The target was a DUF302 domain-containing protein from unclassified Gammaproteobacteria, possibly just one domain of it: MLFCLLPNSVLAENIDAQFKPLKTGGAWVYSVKAEFDDVKDSVVEAIESRGMVISYVSHAESMLARTASTIGGKVVYSDAEVLLFCKANLAHRLVEANPHNLVLCPYAMSVYALADEPARIYVGIRAPQTKVAEYRAVHDLLVGVIVEALAEQ

The starting binder was a nanobody, numbered sequentially along its chain: QVQLQESGGGLVQPGGSLRLSCAASGRGLSVYALGWFRQAPGKGREFVASISRLSGSTDYTDSVKGRFTISRDNAKNTMYLQMNNLKPEDTATYYCARSRRSYTSRAEEEYRHWGQGTQVTVSS

Backbone model:
Amino acid sequence: MLFCLLPNSVLAENIDAQFKPLKTGGAWVYSVKAEFDDVKDSVVEAIESRGMVISYVSHAESMLARTASTIGGKVVYSDAEVLLFCKANLAHRLVEANPHNLVLCPYAMSVYALADEPARIYVGIRAPQTKVAEYRAVHDLLVGVIVEALAEQ
Amino acid sequence: QVQLQESGGGLVQPGGSLRLSCAASGRGLSVYALGWFRQAPGKGREFVASISRLSGSTDYTDSVKGRFTISRDNAKNTMYLQMNNLKPEDTATYYCARSRRSYTSRAEEEYRHWGQGTQVTVSS
């Protein structure tokens, strides 16, 4: 909170330098050393304080852990959840431009930690759909949520 | 940074009713499930009821089914436990707790934030 009261140019440059995503596999992935529950709380707060409602939470770690022995798979995550949400005005702009843009809703934000490094928490989104002009506002919103959440750590 | 505050406890005769409230403030965060646990003197803390704030799904321990009703008011970040037909064995300190998950759970370890507790005493 108080960091927003520092000179904007100094604070903005430090945040940008600290929060560069790893761009891999069609994803933008940010990380920070923190506790999983603290990062998740900050992400949820950044979403909800913007007036958005999280419509669903996928508990990916539980699903993967339950099925790992059946498939012979490994335990990859110590925690992994996917938050699904939308912002109504941006959703209307997307589908009014092209009704097939529905495939870009709802937004998914993943919060997770790897089993072998549980103190590093990842927050990830899909790479922006650059061929859809209306998606720029969505992507900026999602990055804003992530940056705000990680800055609280 | 979440603060959970129980209220509504007190002394009541067998067969009576009480309604407990749990107000979540600070980082109340409506996505997480809430639960009620209780601890009688000399005993461990036991699960009573929980509610998913996303879906409204509820779960109850067997000894309170049909007598207790958990409900929520997401706009106020408050959950309630209506306790009817109270029995002496319901005497305990009642705690509200916030889960780290959005689904209901009986597992105490899934609840990372706890209130201070409110006393319920059922006695003649």

The site was largely acidic. A target helix presented Asp37, Asp41, Glu45 and Glu48 alongside Lys40 and Val44, while neighboring strands offered Val57, His59, Asp79 and Glu81. All structures, and all judgments of whether binding rose or fell, were computed rather than measured. Throughout, the residues changed belong to the binder and their contact partners to the target.

## Variant 1

We began with asparagine in place of Arg101, phenylalanine in place of Ser102 and tyrosine in place of Arg112. Arg101 had formed salt bridges with target Glu61, Asp79 and Glu81, Ser102 had hydrogen-bonded to His59, and Arg112 had paired with Asp37. The calculation strongly disfavored this variant and found no reliable pose. Losing two positive charges opposite an acidic surface was a plausible cause.

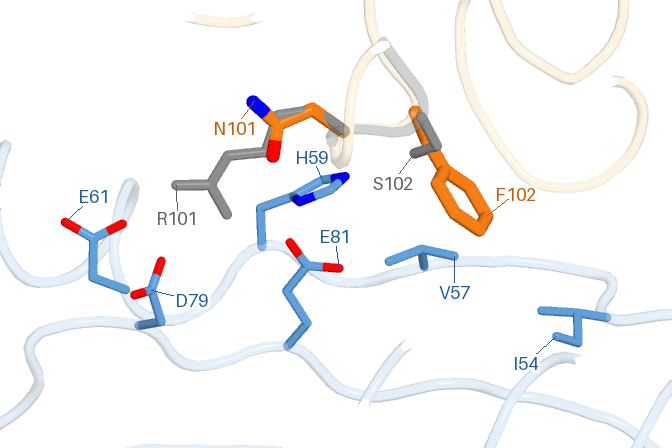
Phe102 and Asn101 overlaid on the earlier pose near target His59 and Asp79, with old side chains gray, new ones orange and target residues blue. In every panel, a dashed line is a polar contact in that particular model; a bond that most other predictions lack is treated as absent in the text.

## Variant 2

Next came tryptophan in place of Tyr32, alanine for Leu54, aspartate for Ser102 and arginine for Tyr103. These had contacted, respectively, target Lys40 and Asp41, Val57, Val57 and His59, and His59. The modelled interaction became much weaker, with no dependable placement. Aspartate may have been unwelcome among the target's acids.

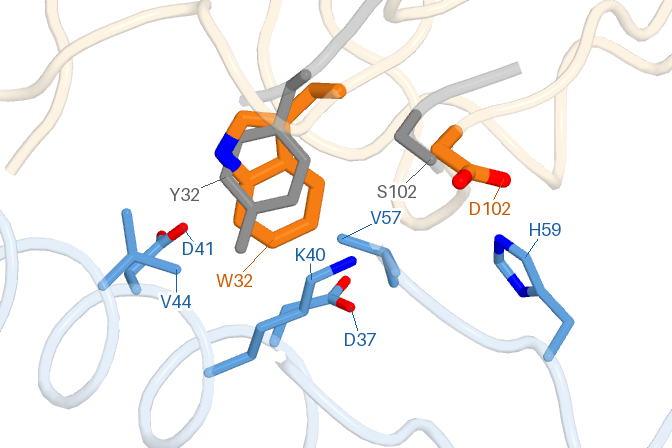
Trp32 and Asp102 with target Lys40, Asp41 and His59.

## Variant 3

Here we had aspartate in place of Ser55, threonine for Ser57, arginine for Tyr103 and proline for Thr104. Only Tyr103 had a steady partner, target His59. The combination was predicted to be very harmful. No convincing complex emerged, and the old contacts did not explain why.

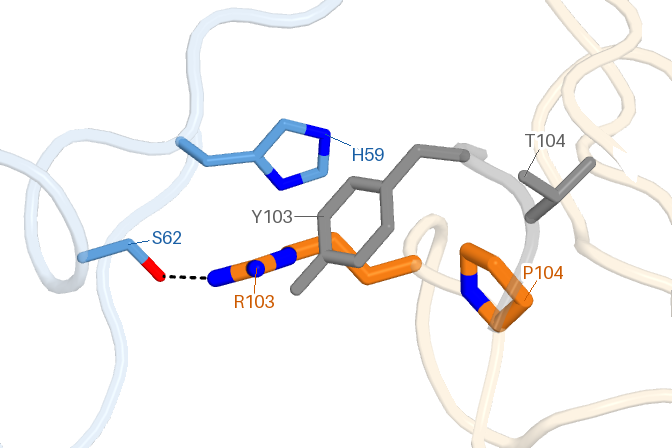
Arg103 and Pro104 with target His59 and Ser62.

## Variant 4

This variant put tyrosine in place of Arg27, serine for Tyr32 and isoleucine for Leu54. Arg27 had paired with target Glu45 and Glu152, Tyr32 had hydrogen-bonded to Asp41, and Leu54 had rested on Val57. By the model, it was far less likely to bind. Its pose was uncertain, perhaps because CDR1 had surrendered both a charge and an aromatic ring.

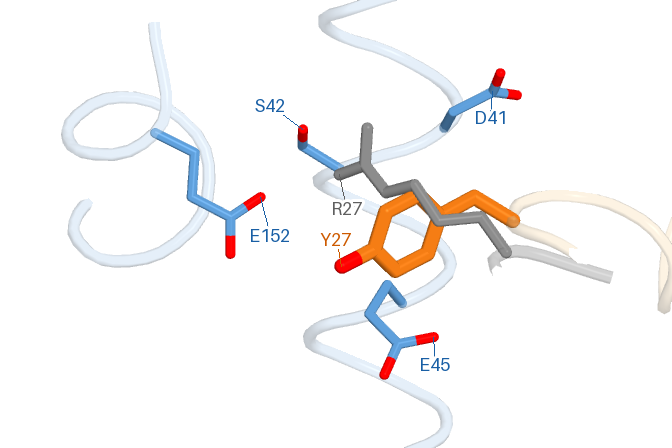
Tyr27 with target Asp41, Glu45 and Glu152.

## Variant 5

In CDR3 came tyrosine in place of Arg100, aspartate for Ser102 and asparagine for Tyr103. Arg100 had bridged target Asp37 and Asp79, and the other two had touched His59. These changes were heavily disfavored by the calculation, which left the pose unresolved. A more negative loop probably suited this site poorly.

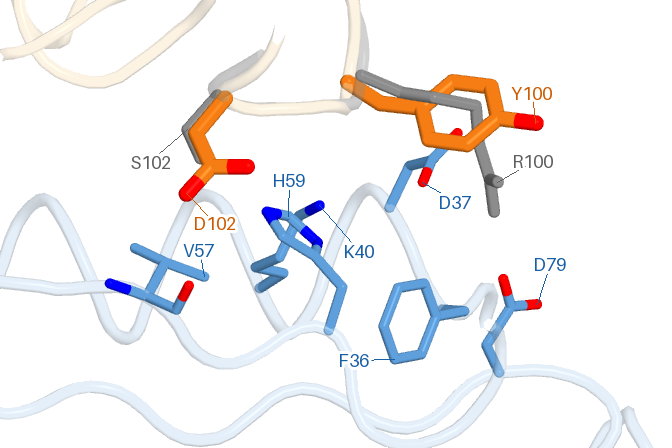
Tyr100 and Asp102 on the earlier pose, near target Asp37, His59 and Asp79.

## Variant 6

Asparagine went in place of Arg27, methionine replaced Leu54 and alanine replaced Arg101. Both arginines had paired with target acids, while Leu54 had met Val57. The modelled interaction weakened sharply and no trustworthy pose remained, possibly because neither asparagine nor alanine could form salt bridges.

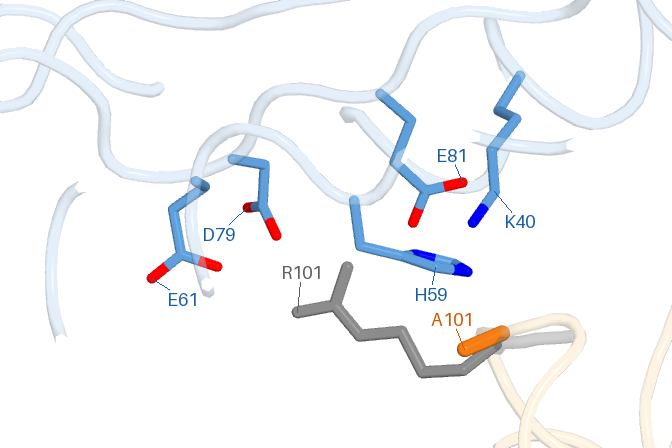
Ala101 on the earlier pose, near target Glu61, Asp79 and Glu81.

## Variant 7

Then came lysine in place of Arg27, tyrosine for Leu29 and asparagine for His113. Arg27 had paired with target Glu45 and Glu152, Leu29 had lain against Asp41, Val44 and Glu45, and His113 had grazed Asp41. The set was predicted to be helpful and became the working design.

Lys27 leaned on target Glu45, Tyr29 just brushed Glu48, and Asn113 had no steady partner. The binder's Arg112 gained salt bridges to Asp38 and Asp41, which may have outweighed the contacts lost.

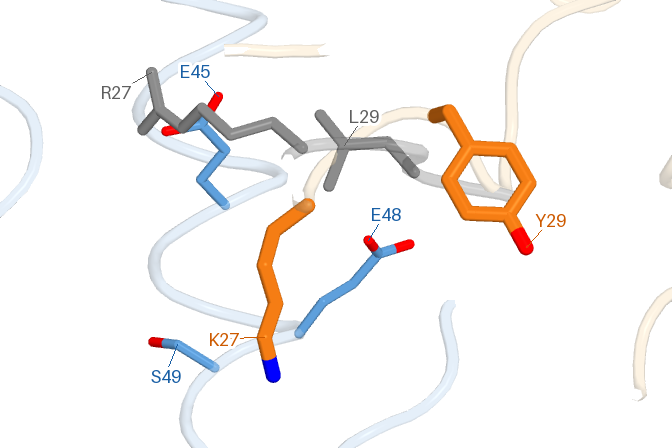
Lys27 and Tyr29 near target Glu45 and Glu48, with the old binder overlaid on the new pose.

## Variant 8

On that background came phenylalanine in place of Tyr32, isoleucine for Leu54, lysine for Arg100 and threonine for Ser102. Their partners had included target Asp41, Val57, Asp79 and His59, respectively. The calculation strongly disfavored the result, offering no secure pose. Even conservative changes alter chemistry: phenylalanine lacks tyrosine's hydroxyl, and lysine may not span two acids as arginine can.

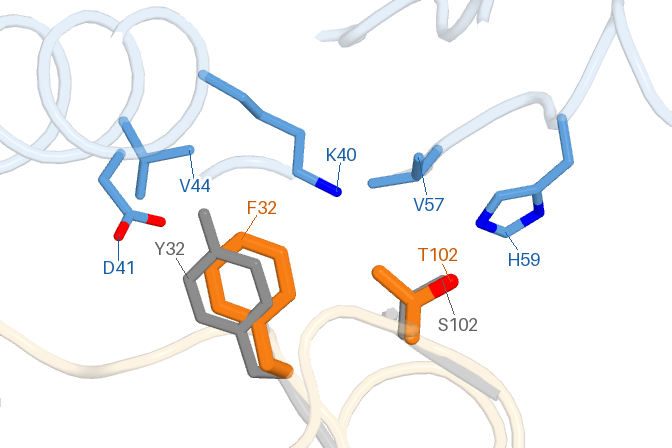
Phe32 and Thr102 on the earlier pose, near target Asp41 and His59.

## Variant 9

We next saw asparagine in place of Ser30, aspartate for Leu54, glycine for Arg100 and tyrosine for Arg112. Ser30 had hydrogen-bonded to target Glu48, Leu54 had touched Val57, and both arginines had engaged Asp37 and other acids. Binding became far less likely, by the model, with no clear placement. Removing two positive charges while adding a negative one probably spoiled the electrostatic match.

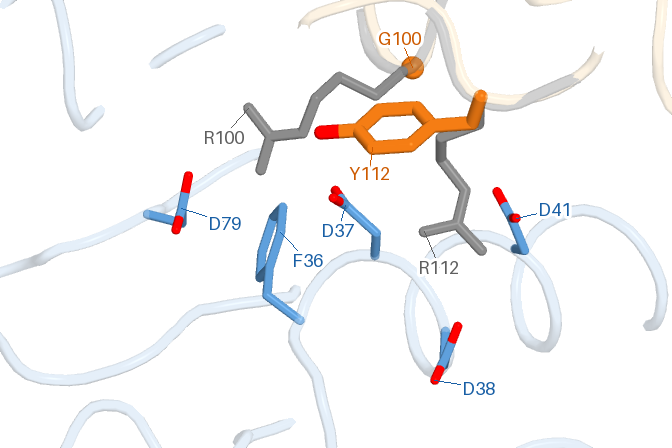
Tyr112 and Gly100 on the earlier pose, near target Asp37, Asp38 and Asp79.

## Variant 10

This one had glycine in place of Ser30, asparagine for Arg98 and methionine for Arg100, whose partners had included target Glu48, Asp41 and Asp37, respectively. The changes were predicted to be severely harmful, and the pose became unreliable. Methionine offers length without charge, so lost salt bridges again seemed relevant.

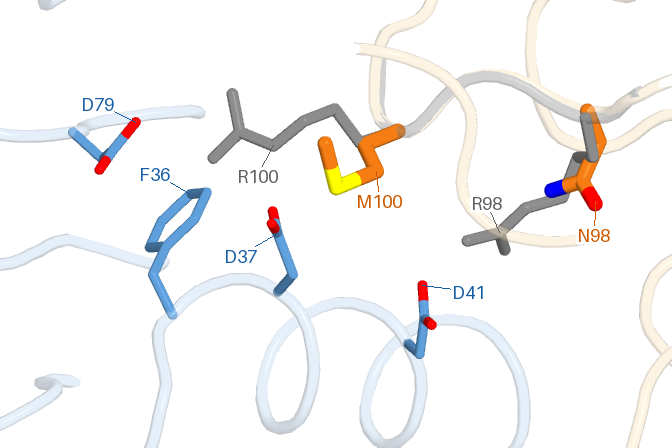
Met100 and Asn98 on the earlier pose, near target Asp37, Asp41 and Asp79.

## Variant 11

Serine went in place of Gly28, with alanine for Ser30, tryptophan for Tyr32 and threonine for Arg101. Gly28 had skimmed the target helix, Ser30 and Tyr32 had hydrogen-bonded to it, and Arg101 had paired with Asp79 and Glu81. The modelled interaction grew far weaker, without a credible pose. Polar anchors may have been lost on helix and strands together.

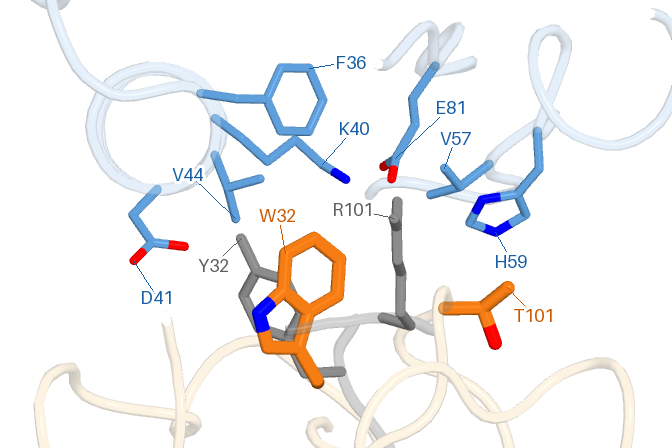
Trp32 and Thr101 with target Lys40, Asp41 and Glu81.

## Variant 12

Now came asparagine in place of Gly28, arginine for Tyr29 and proline for Ser102. The first two had lightly touched target Glu48, and Ser102 had hydrogen-bonded to His59. This variant was strongly disfavored by the calculation and could not be placed reliably, despite its added positive charge. Proline may have distorted CDR3 as well as removing a hydroxyl.

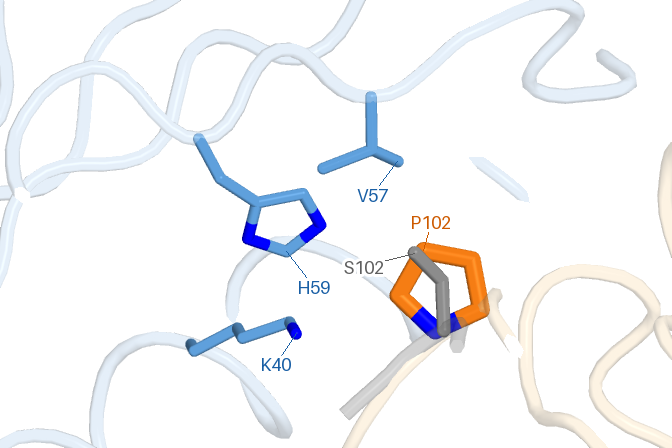
Pro102 with target Lys40, Val57 and His59.

## Variant 13

Glycine stood in place of Ser30, isoleucine replaced both Leu54 and Arg100, and histidine replaced Ser102. The old residues had contacted target Glu48, Val57, Asp37 and Asp79, and His59, in that order. The model made binding much less likely and settled on no pose. Losing Arg100's charge or crowding position 102 could have contributed.

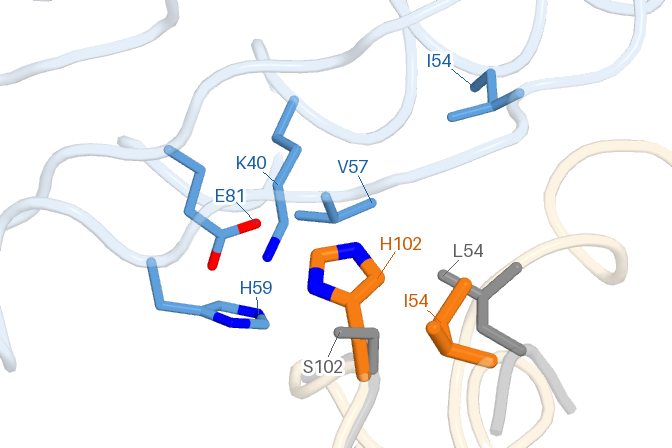
Ile54 and His102 on the earlier pose, near target Val57 and His59.

## Variant 14

Here proline went in place of Ser99 and Thr104, arginine replaced Tyr103 and histidine replaced Asn113. Only Tyr103 had made steady contact, against target His59. The modelled interaction got stronger, and this became the working design.

Arg103 lay against target His59 and Ser62 and paired with Glu61, while the restored His113 hydrogen-bonded to Asp37. Lys27 gained a salt bridge to Glu152, although Arg100 and Arg101 each lost one. Neither proline had a steady partner, but they may have stiffened the loop. Arg103 and Pro104 had also appeared in variant 3, so their company evidently mattered.

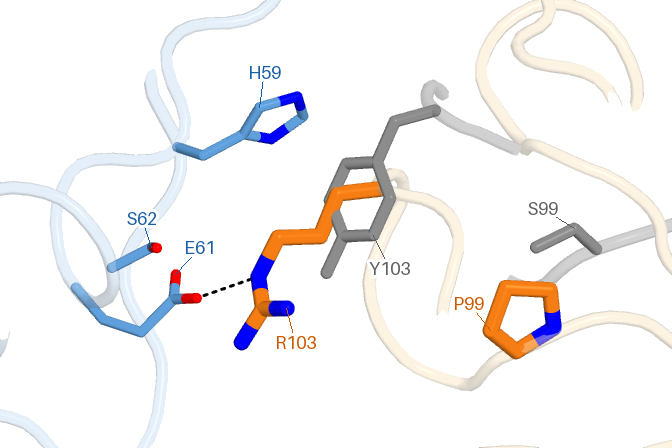
Arg103 and Pro99 with target His59, Glu61 and Ser62.

## Variant 15

Aspartate came in place of Leu54, histidine replaced Arg101 and glutamate replaced Ser102. Leu54 had rested on target Tyr56 and Val57, Arg101 had bridged Glu61 and Asp79, and Ser102 had hydrogen-bonded to Lys40 and Glu81. The prediction was of great harm, with no dependable complex. Glutamate beside target Glu81 would probably be repelled.

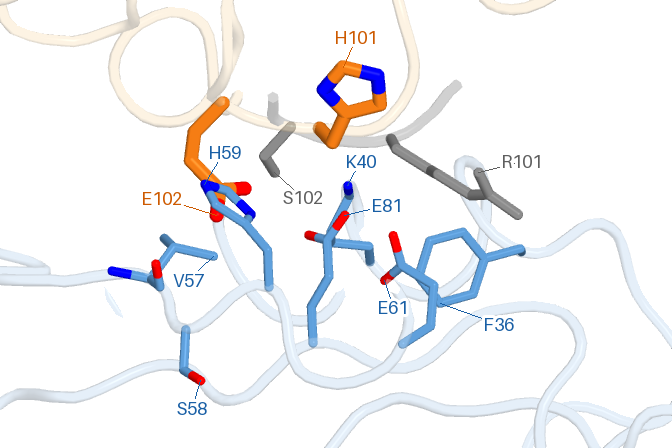
His101 and Glu102 on the earlier pose, near target Lys40, Glu61 and Glu81.

## Variant 16

Then we had leucine in place of Tyr29, tryptophan for Arg53 and aspartate for Ser55, none of which had held a steady target contact. The calculation favored this variant, making it the working design. The new residues found no steady partners either, and some contacts disappeared, including Leu54's with target Val57 and Arg103's salt bridge to Glu61. The contacts therefore left the gain unexplained.

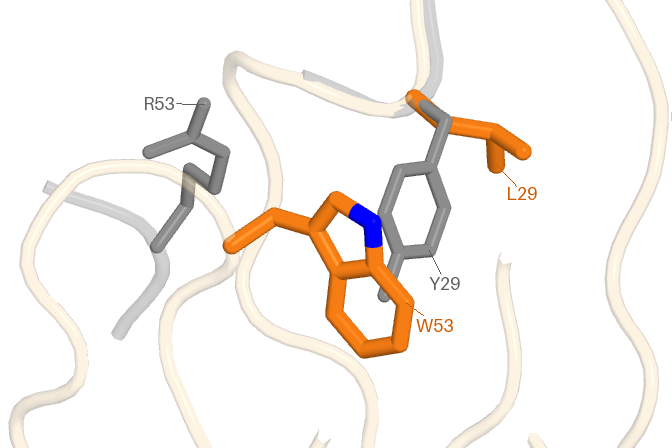
Leu29 and Trp53, with no target residue close enough to draw.

## Variant 17

Tryptophan went in place of Ser30, tyrosine replaced Arg100 and Arg101, and valine replaced His113. Ser30 had hydrogen-bonded to target Glu48, both arginines had paired with Asp79, and His113 had hydrogen-bonded to Asp37. The modelled interaction was far weaker and the pose indeterminate. Aromatic bulk seemed a poor substitute for charge.

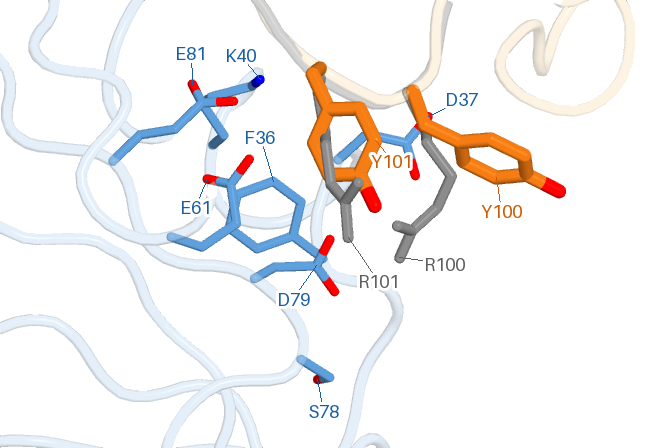
Tyr101 and Tyr100 on the earlier pose, near target Asp37, Glu61 and Asp79.

## Variant 18

This variant put lysine in place of Ser30 and Arg98, histidine for Arg101 and leucine for Arg103. Their partners had included, in order, target Glu48, Asp37 and Asp41, Glu61 and Asp79, and His59 and Ser62. By the model, it was much less likely to bind, and no firm pose emerged. The lysines apparently could not compensate for three lost arginines.

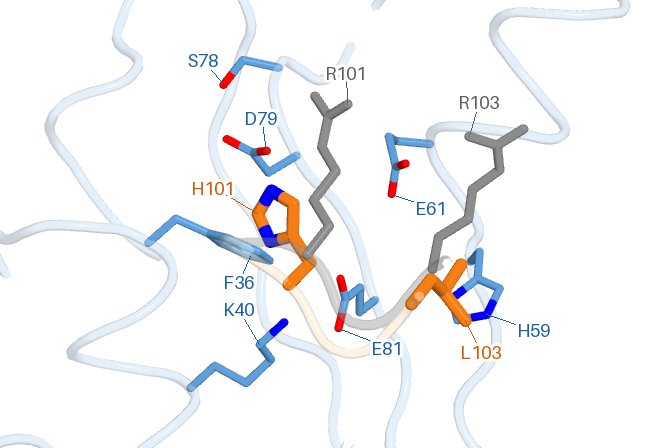
His101 and Leu103 on the earlier pose, near target His59, Glu61 and Asp79.

## What this target wanted

The best design was variant 16, predicted with a confident interface to be far more likely to bind than the start: QVQLQESGGGLVQPGGSLRLSCAASGKGLSVYALGWFRQAPGKGREFVASISWLDGSTDYTDSVKGRFTISRDNAKNTMYLQMNNLKPEDTATYYCARPRRSRPSRAEEEYRHWGQGTQVTVSS

It differed from the start by Lys27, Trp53, Asp55, Pro99, Arg103 and Pro104.

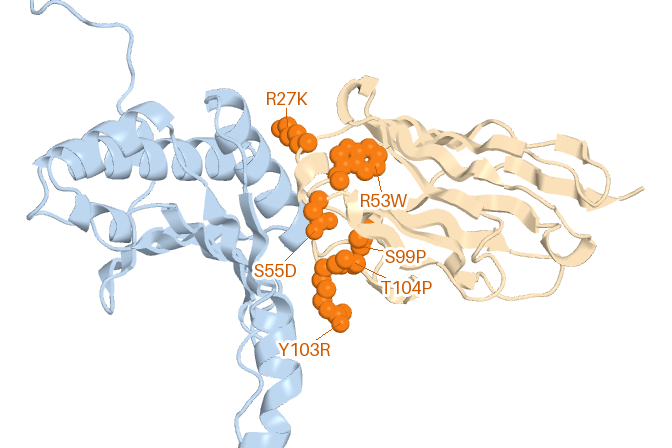
The final complex, target pale blue and binder pale orange, with side chains differing from the start as orange spheres.

Because changes always came in groups, individual roles remained inferences. The predictions favored CDR3 arginines facing target acids: Arg98 at Asp37 and Asp41, Arg100 at Asp79, Arg101 at Glu61 and Asp79, and Arg112 at Asp37 and Asp38. Between them sat a small, polar Ser102, hydrogen-bonding to target Lys40 and Glu81. Arg103 could lie against His59 and Ser62, and His113 could reach Asp37.

In CDR1, they favored a positive residue at 27 near target Glu45 and Glu152, hydroxyls on Ser30 and Tyr32 for Glu48 and Asp41, and nonpolar Val31 against Val44, Ile54 and Val57.

The predictions argued against replacing Arg98, Arg100, Arg101 or Arg112, putting acid or bulk at 102, or disturbing Ser30, Tyr32 or Leu54. Positions without steady target contact, such as 53, 55, 99 and 104, appeared to offer more freedom.